A binder to this site on the bacterial ribonuclease VapC has to cover a hydrophobic patch while accommodating the arginines, glutamines and glutamate around it. The same small surface therefore calls for both nonpolar packing and partners for polar groups. The binder here was a 117-residue nanobody. All structures and outcomes below were predicted by computation, and none was measured in an experiment.

Target sequence: MIVDCFIDTNVLVYAISGAPDEAEKARQAREIVARRKFGTSGQVLQEFFVVATRKIRRGISVEQALQIIDEFDDLPCVPTDAQLVREGILASQRFNISYWDGAILAAAEKLRAPILYTEDLSHDKMYGSVRVVNPFKAH

Starting nanobody: EVQLVESGGGLVQTGGSLRLSCTASGSNTSFNLMGWYRQVPGTQYELVAGINDDGDAGYEDSVKGRFTISRDNAKNTLYLQMNSLKPEDTGMYYCAGFLYSGMRTSWGQGTQVTVSS

The two are predicted to dock like this:
């Protein structure tokens, strides 16, 4: 399956936010998710579950988190295996970034996603073949 | 397909009150999140009040204590009680609902609120 982008955890978390002070970011995240042309990974879904159910002020239930994860069952999800861990480590060293960010880039590369949507990393910068875009930056 | 229809807007003097209603119809009307948005002339859209399916409500700071959001799930209706209205509350008010199923947002057509000095 060909994807237009890869989505990091923070984009999914904003997509389910009902907080008024996050309203514009939530709107922007929902537009990306609604296209249903994105990839993700086991890491992103695991992080989403933990953040959405335990760390945000207006969290969701376990049942709601499972429902949301099920909505993406037909989209590419890169599993974490030893080869992906190796590629994530190499990306973290090449770009001088955290392992966790390196693993996200490696997953995006594996799906050949041209864009990674995230609040992290440097906006509008190429990391290998992947352009990082912060969807929340004003122009 | 879901349709949201707002009502209750109008012209009111400073200090007055209005109650907005938004009725959902069609298939799959059990929204996980609902809210009232407004566009004040010269600004971006802002969420003034939101409510989840557990009834937890949140408010933009400038309306806290003056506006109350509520929903009647049996009637598929969302309400916004607006008290102590100020001219800066003038704008087009939109109802919106978000469903985790399909990850989709539905919007109403809007209702105008105008607060005169």
């Amino acid at each position: 399956m060909i994807v237009d982008c890869f989505i990091d955890t923070n984009v999914l978390v904003y997509a389910i936010s009902g907080a008024p002070d996050e309203a514009e970011k939530a709107r922007q995240a929902r537009e990306i998710v609604a296209r249903r042309k994105f990839g993700t990974s086991g890491q992103v879904l695991q992080e989403f579950f933990v953040v959405a159910t335990r760390k945000i002020r207006r969290g969701i239930s376990v049942e709601q988190a499972l429902q949301i994860i099920d909505e993406f069952d037909d989209l590419p999800c890169v599993p974490t295996d030893a080869q992906l861990v190796r590629e994530g480590i190499l990306a973290s060293q090449r770009f001088n970034i955290s392992y966790w960010d390196g693993a996200i880039l490696a997953a995006a590369e594996k799906l050949r996603a041209p864009i990674l949507y995230t609040e992290d990393l440097s906006h509008d910068k190429m990391y290998g073949s992947v352009r990082v875009v912060n969807p929340f930056k004003a122009h | 397909e879901v349709q949201l229809v707002e009502s209750g807007g109008g012209l009111v003097q400073t200090g007055g009150s209005l109650r907005l209603s938004c009725t959902a119809s069609g298939s799959n009307t059990s929204f996980n999140l609902m809210g009232w948005y407004r566009q004040v002339p010269g600004t971006q859209y802002e969420l003034v009040a939101g409510i989840n399916d557990d009834g937890d409500a949140g408010y933009e700071d400038s309306v806290k204590g003056r506006f109350t959001i509520s929903r009647d799930n049996a009637k598929n209706t969302l309400y916004l009680q607006m008290n102590s209205l100020k001219p800066e509350d003038t704008g087009m008010y939109y109802c919106a609902g978000f469903l985790y199923s399909g990850m989709r947002t539905s919007w109403g057509q809007g209702t105008q609120v105008t607060v005169s000095s």

Residues are numbered sequentially along each chain, not by an antibody scheme. In the starting model, the binder's CDR3 covered the patch, with Y100 against target I16, I60, Q64 and I68, M103 against V33, I68 and F72, and F98 against R30. Binder L33 rested on target G18, and framework L47 on target P20 and A23. Hydrogen bonds joined binder D53, D56 and G102 to target Q64, R58 and E71, respectively.

## Variant 1: F98->Y and T105->A

This CDR3 pair ranked far worse than the starting design. F98 had packed against target R30, which T105 only grazed. The variant could not be placed on the target with confidence, so its contacts were unknown, and the added hydroxyl could not be judged apart from the trimmed threonine.

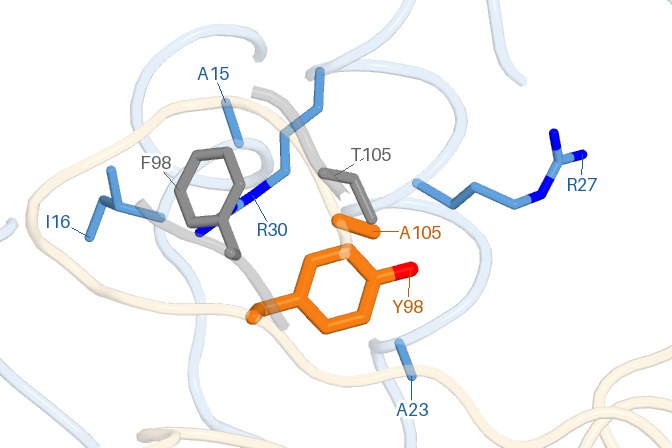
F98->Y and T105->A near target I16 and R30, with old side chains in gray, new ones in orange and target residues in blue. Dashes in these pictures mark polar contacts in a single prediction; only those that persist from model to model count as bonds in the text.

## Variant 2: S101->R

S101->R, in CDR3, brought a large predicted loss. The serine had lightly touched target Q67 and E71. Although arginine could in principle pair with that glutamate, no reliable binding pose emerged. The long side chain may not have fitted beside the target helix.

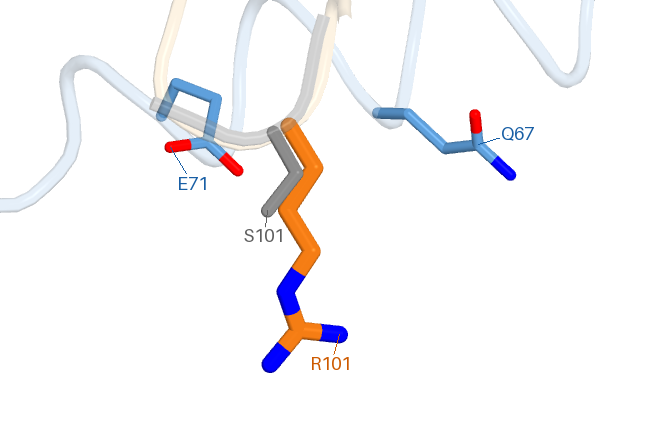
S101->R beside target Q67 and E71.

## Variant 3: G58->L and S101->N

With G58->L in CDR2 and S101->N in CDR3, the design ranked far lower. Binder G58 had made marginal contact with target P20 and R58, as S101 had with Q67 and E71. Both mutations added bulk, but the resulting pose was too uncertain to show whether either was crowded.

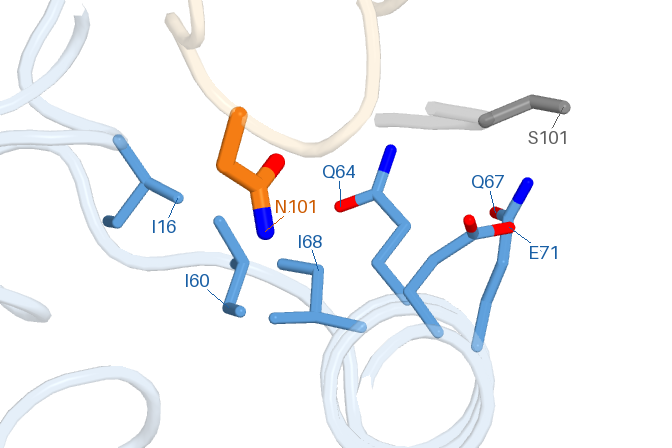
S101->N near target Q67 and E71, with the variant laid onto the earlier design's pose.

## Variant 4: A57->I and T105->E

This combination was predicted to bind much more weakly. Binder A57, in CDR2, had only brushed target R58, and T105 lay at the edge of target R30. A glutamate near an arginine looks attractive, but without a dependable model there was no evidence of a salt bridge, or of which mutation did the harm.

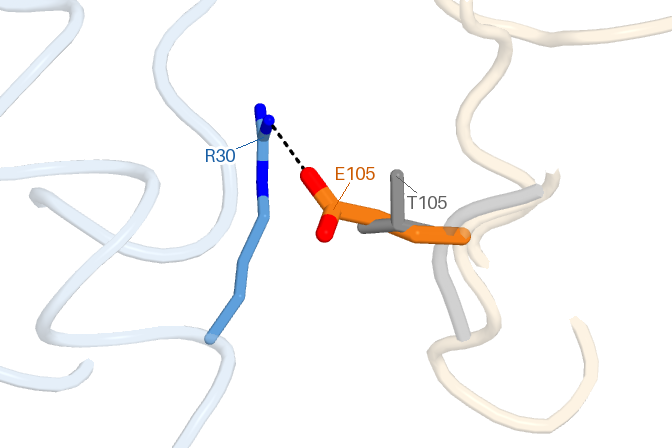
T105->E beside target R30.

## Variant 5: N32->Y and L33->Q

These neighboring CDR1 mutations ranked much worse. N32 had barely reached target Q64, while L33 had packed on G18, where the lack of a side chain exposes the target's backbone. The variant had no well-defined pose. Either the bulky tyrosine or the replacement of leucine by a polar residue could have been responsible.

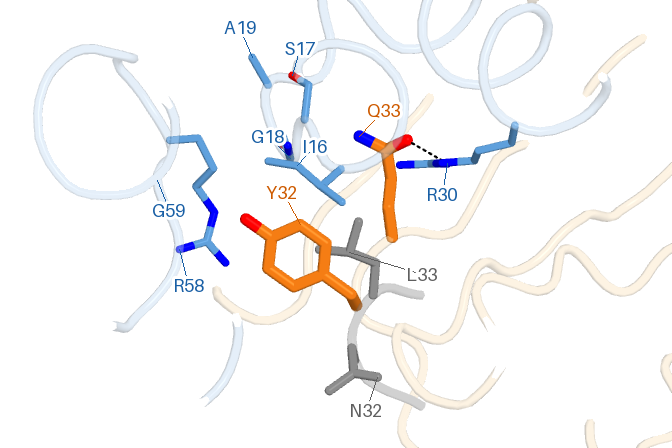
N32->Y and L33->Q near target I16, S17 and G18.

## Variant 6: N52->S and D56->S

Two serines in CDR2 produced a large predicted loss. Position 52 had no persistent target contact before or after. D56 had formed a backbone hydrogen bond with target R58, whereas S56 made no lasting contact. Losing that bond and a negative charge near the arginine plausibly mattered, although N52 may have helped shape the loop.

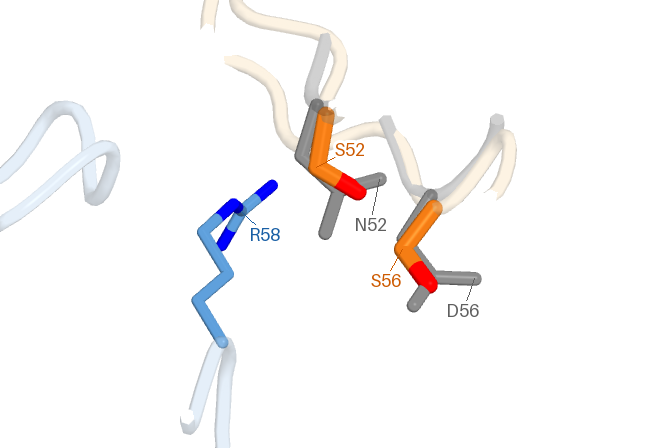
N52->S and D56->S near target R58.

## Variant 7: G58->I and Y100->G

The design carrying G58->I and Y100->G ranked far lower and could not be positioned reliably. Glycine removed the aromatic ring that had lain across target I16, I60, Q64 and I68, a likely cost on a hydrophobic patch. However, the isoleucine introduced near target P20 and R58 could also have contributed.

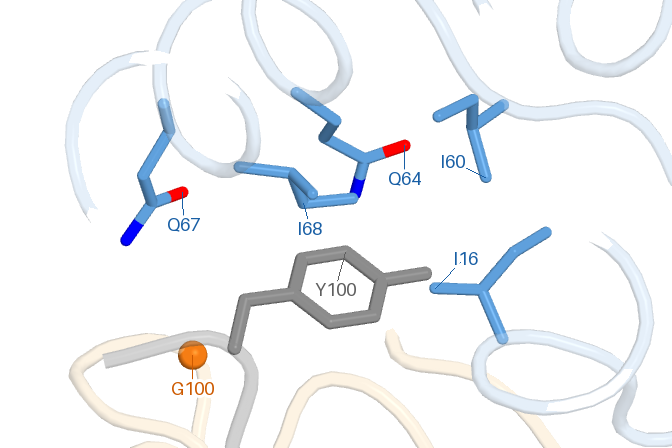
Y100->G near target I16, I60, Q64 and I68, with the variant laid onto the earlier design's pose.

## Variant 8: N32->D

N32->D ranked better and became the best design so far. The aspartate touched target Q64 as lightly as the asparagine had, so the local contact did not explain the result. Elsewhere, binder D56 gained a hydrogen bond to the backbone of target R58, and M103 gained packing on target I16. This exchange of amide for acid may have subtly reseated the loops.

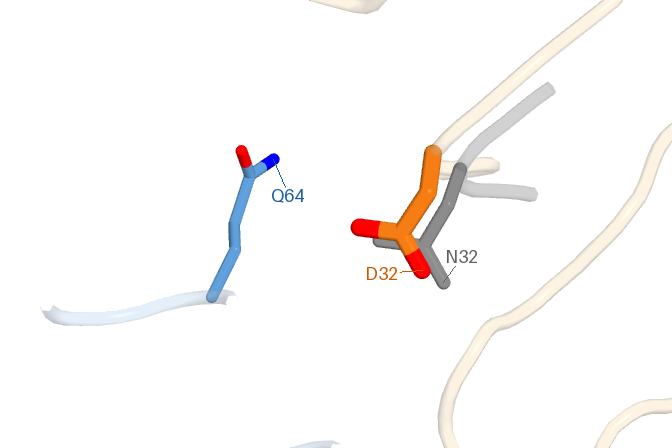
N32->D beside target Q64.

## Variant 9: A57->S

Added to the N32->D design, A57->S ranked far worse. In that design, binder A57 formed a backbone hydrogen bond with target R57. The serine lost it and only skimmed target P20 and R58. Because serine offers the same backbone groups, the loss suggested a shift in how CDR2 met the target.

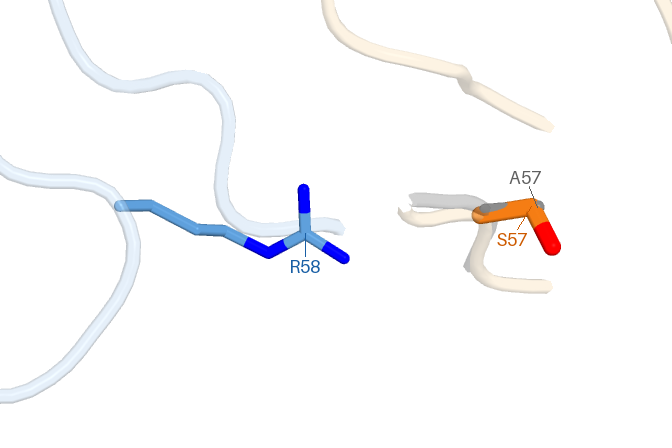
A57->S near target R58, with the old binder laid onto the new pose.

## Variant 10: A57->E

Glutamate at the same position was predicted to bind far more weakly. It lost the alanine's backbone bond and found no stable partner, despite the nearby arginines. Binder D56 also lost its hydrogen bond and packing with target R58, while Y100 gained a bond to the backbone of target I16. Alanine appeared to suit this loop better than any replacement tried.

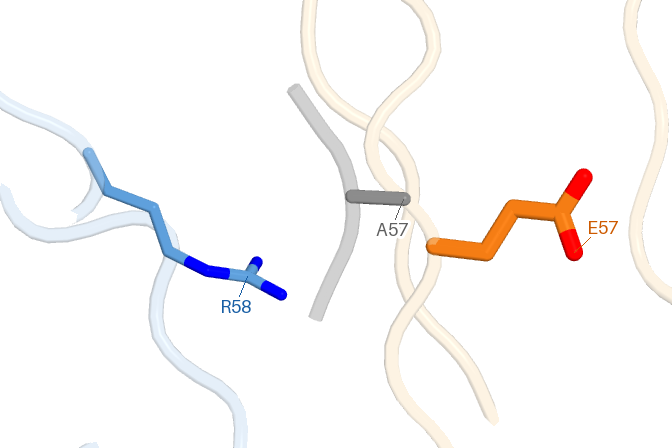
A57->E near target R58.

## Variant 11: D53->E

Lengthening this CDR2 acid lowered the ranking. D53 had hydrogen-bonded to target Q64, but E53 hardly touched it, and binder D56 again lost its bond and packing with target R58. Since the charge was unchanged, the extra methylene probably put the carboxylate out of register.

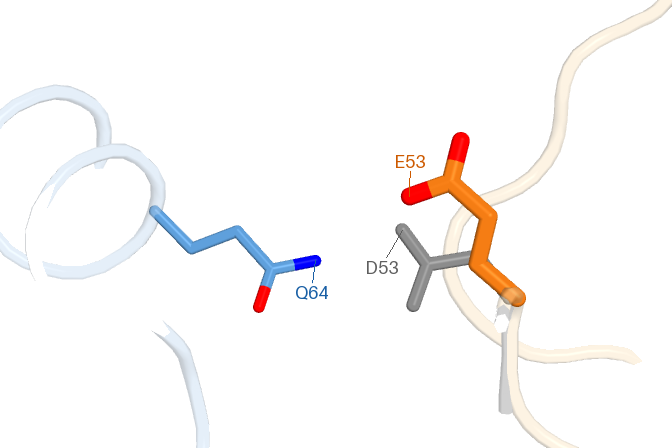
D53->E beside target Q64.

## Variant 12: D53->S and G58->D

This CDR2 pair gave a predicted gain and was carried forward along with N32->D. S53 kept the hydrogen bond to target Q64, consistent with a need for a short polar group rather than a charge. Where glycine had made only glancing contact, binder D58 packed on target P20 and R58 and formed salt bridges with target R57 and R58. Binder D56 lost its bond and packing with target R58. The salt bridges were a plausible source of the gain, but neither mutation was tested alone.

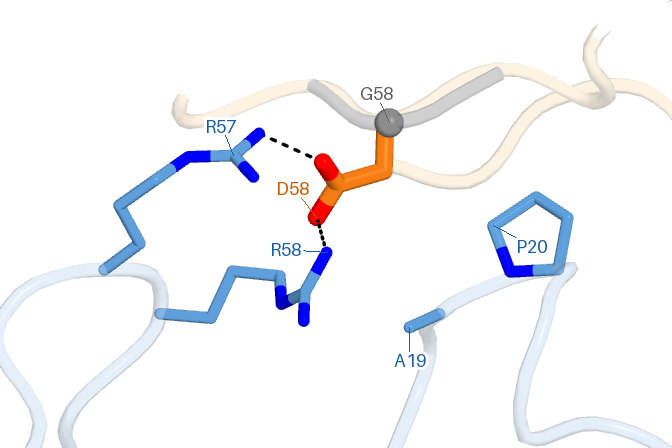
G58->D among target A19, P20, R57 and R58.

## Variant 13: N28->D

N28->D, in CDR1, left the ranking essentially unchanged and was not kept. Neither residue made a sustained contact with the target. Extra negative charge away from the interface apparently offered little.

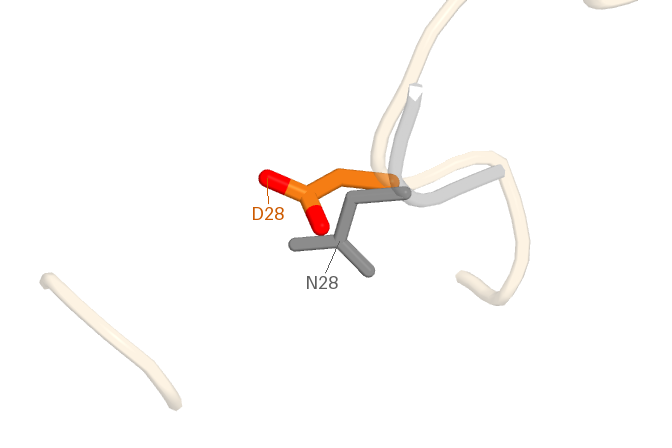
N28->D, with no target residue close enough to be drawn.

## Variant 14: F98->D

A large predicted loss followed F98->D. The phenylalanine had packed against target R30, and with aspartate the model no longer settled on a credible pose. An arginine offers a flat face and an aliphatic stem as well as a charge, and R30 seemed better served by the nonpolar ring than by a short acid.

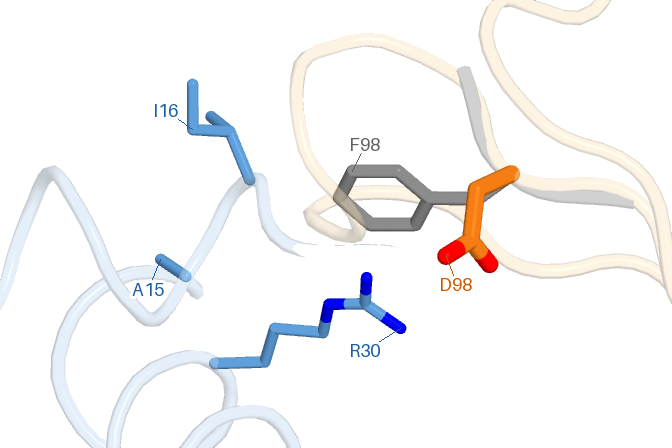
F98->D near target A15, I16 and R30, with the variant laid onto the earlier design's pose.

## Variant 15: L33->V

L33->V ranked lower than the best design so far. Leucine had packed on target G18, whereas valine made only faint contact with G18 and I16. Binder M103 also lost its packing on target I16. The shorter side chain probably lacked the reach to fill this space.

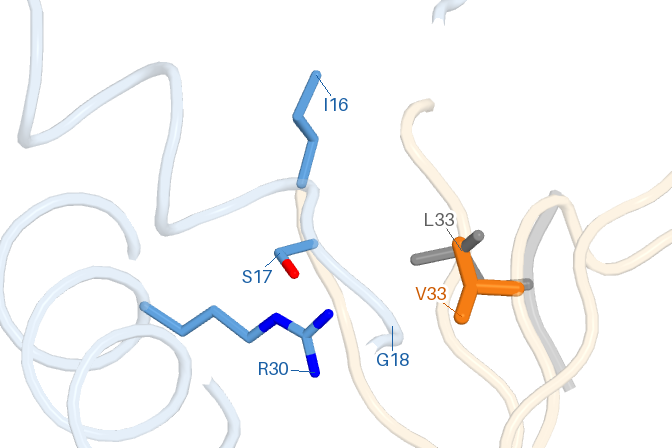
L33->V near target I16, S17 and G18.

## Variant 16: G102->Q

G102->Q, in CDR3, was predicted to bind more tightly and was kept. The glycine's backbone hydrogen bond to target E71 gave way to slight contact, so the local change did not account for the gain. Elsewhere, binder D32 gained a hydrogen bond to target Q64, while D56 packed on target R58 and A57 formed a backbone bond with it. Binder D58 lost its packing on target P20 and R58 but retained its salt bridges. The benefit may have come from a small repositioning of the binder.

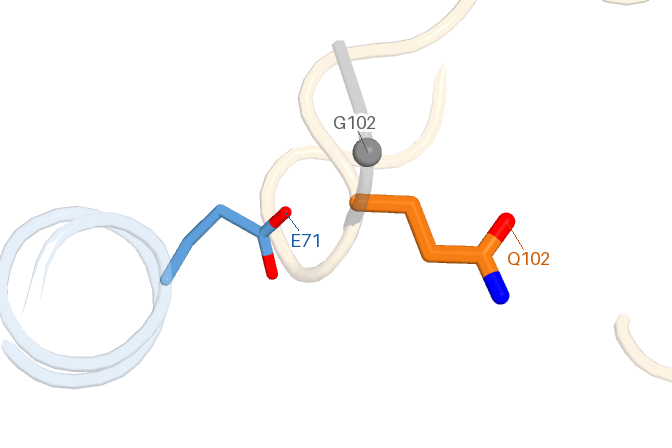
G102->Q beside target E71.

## The final design

Variant 16 was the best design overall, combining N32->D, D53->S, G58->D and G102->Q. It ranked far better than the start, and its interface was predicted with confidence.

Final nanobody: EVQLVESGGGLVQTGGSLRLSCTASGSNTSFDLMGWYRQVPGTQYELVAGINSDGDADYEDSVKGRFTISRDNAKNTLYLQMNSLKPEDTGMYYCAGFLYSQMRTSWGQGTQVTVSS

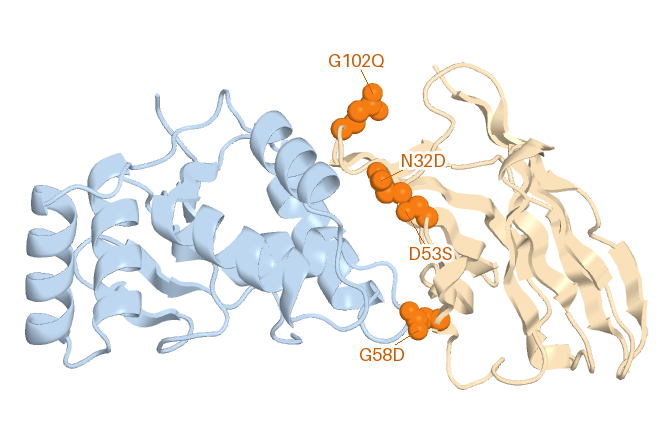
The whole final complex, with the target in pale blue, the binder in pale orange and the side chains that differ from the start as orange spheres.

## What the target wants

The predictions favored large hydrophobic side chains over the patch. Binder Y100 covered target I16, I60, Q64 and I68 and bonded to the I16 backbone, while M103 covered I16, V33, I68 and F72. Phenylalanine at binder position 98 suited target R30, and leucine at 33 suited target G18. Binder L47 packed on target P20 and A23, although neither it nor M103 was varied.

Around the patch, the models favored precisely placed polar groups: aspartate at binder position 58 for target R57 and R58, aspartate at 32 for target Q64, and a short polar residue at 53. They also favored keeping binder D56 and A57 against target R58 and the small S101 against target Q67. Glutamine at 102 appeared to help indirectly.

The predictions argued against shortening binder L33, lengthening the acid at 53, replacing A57 or F98, and putting arginine at 101. An opposite charge nearby was not enough to justify a mutation, since charged residues appeared to help only where the surrounding packing and backbone geometry could accommodate them.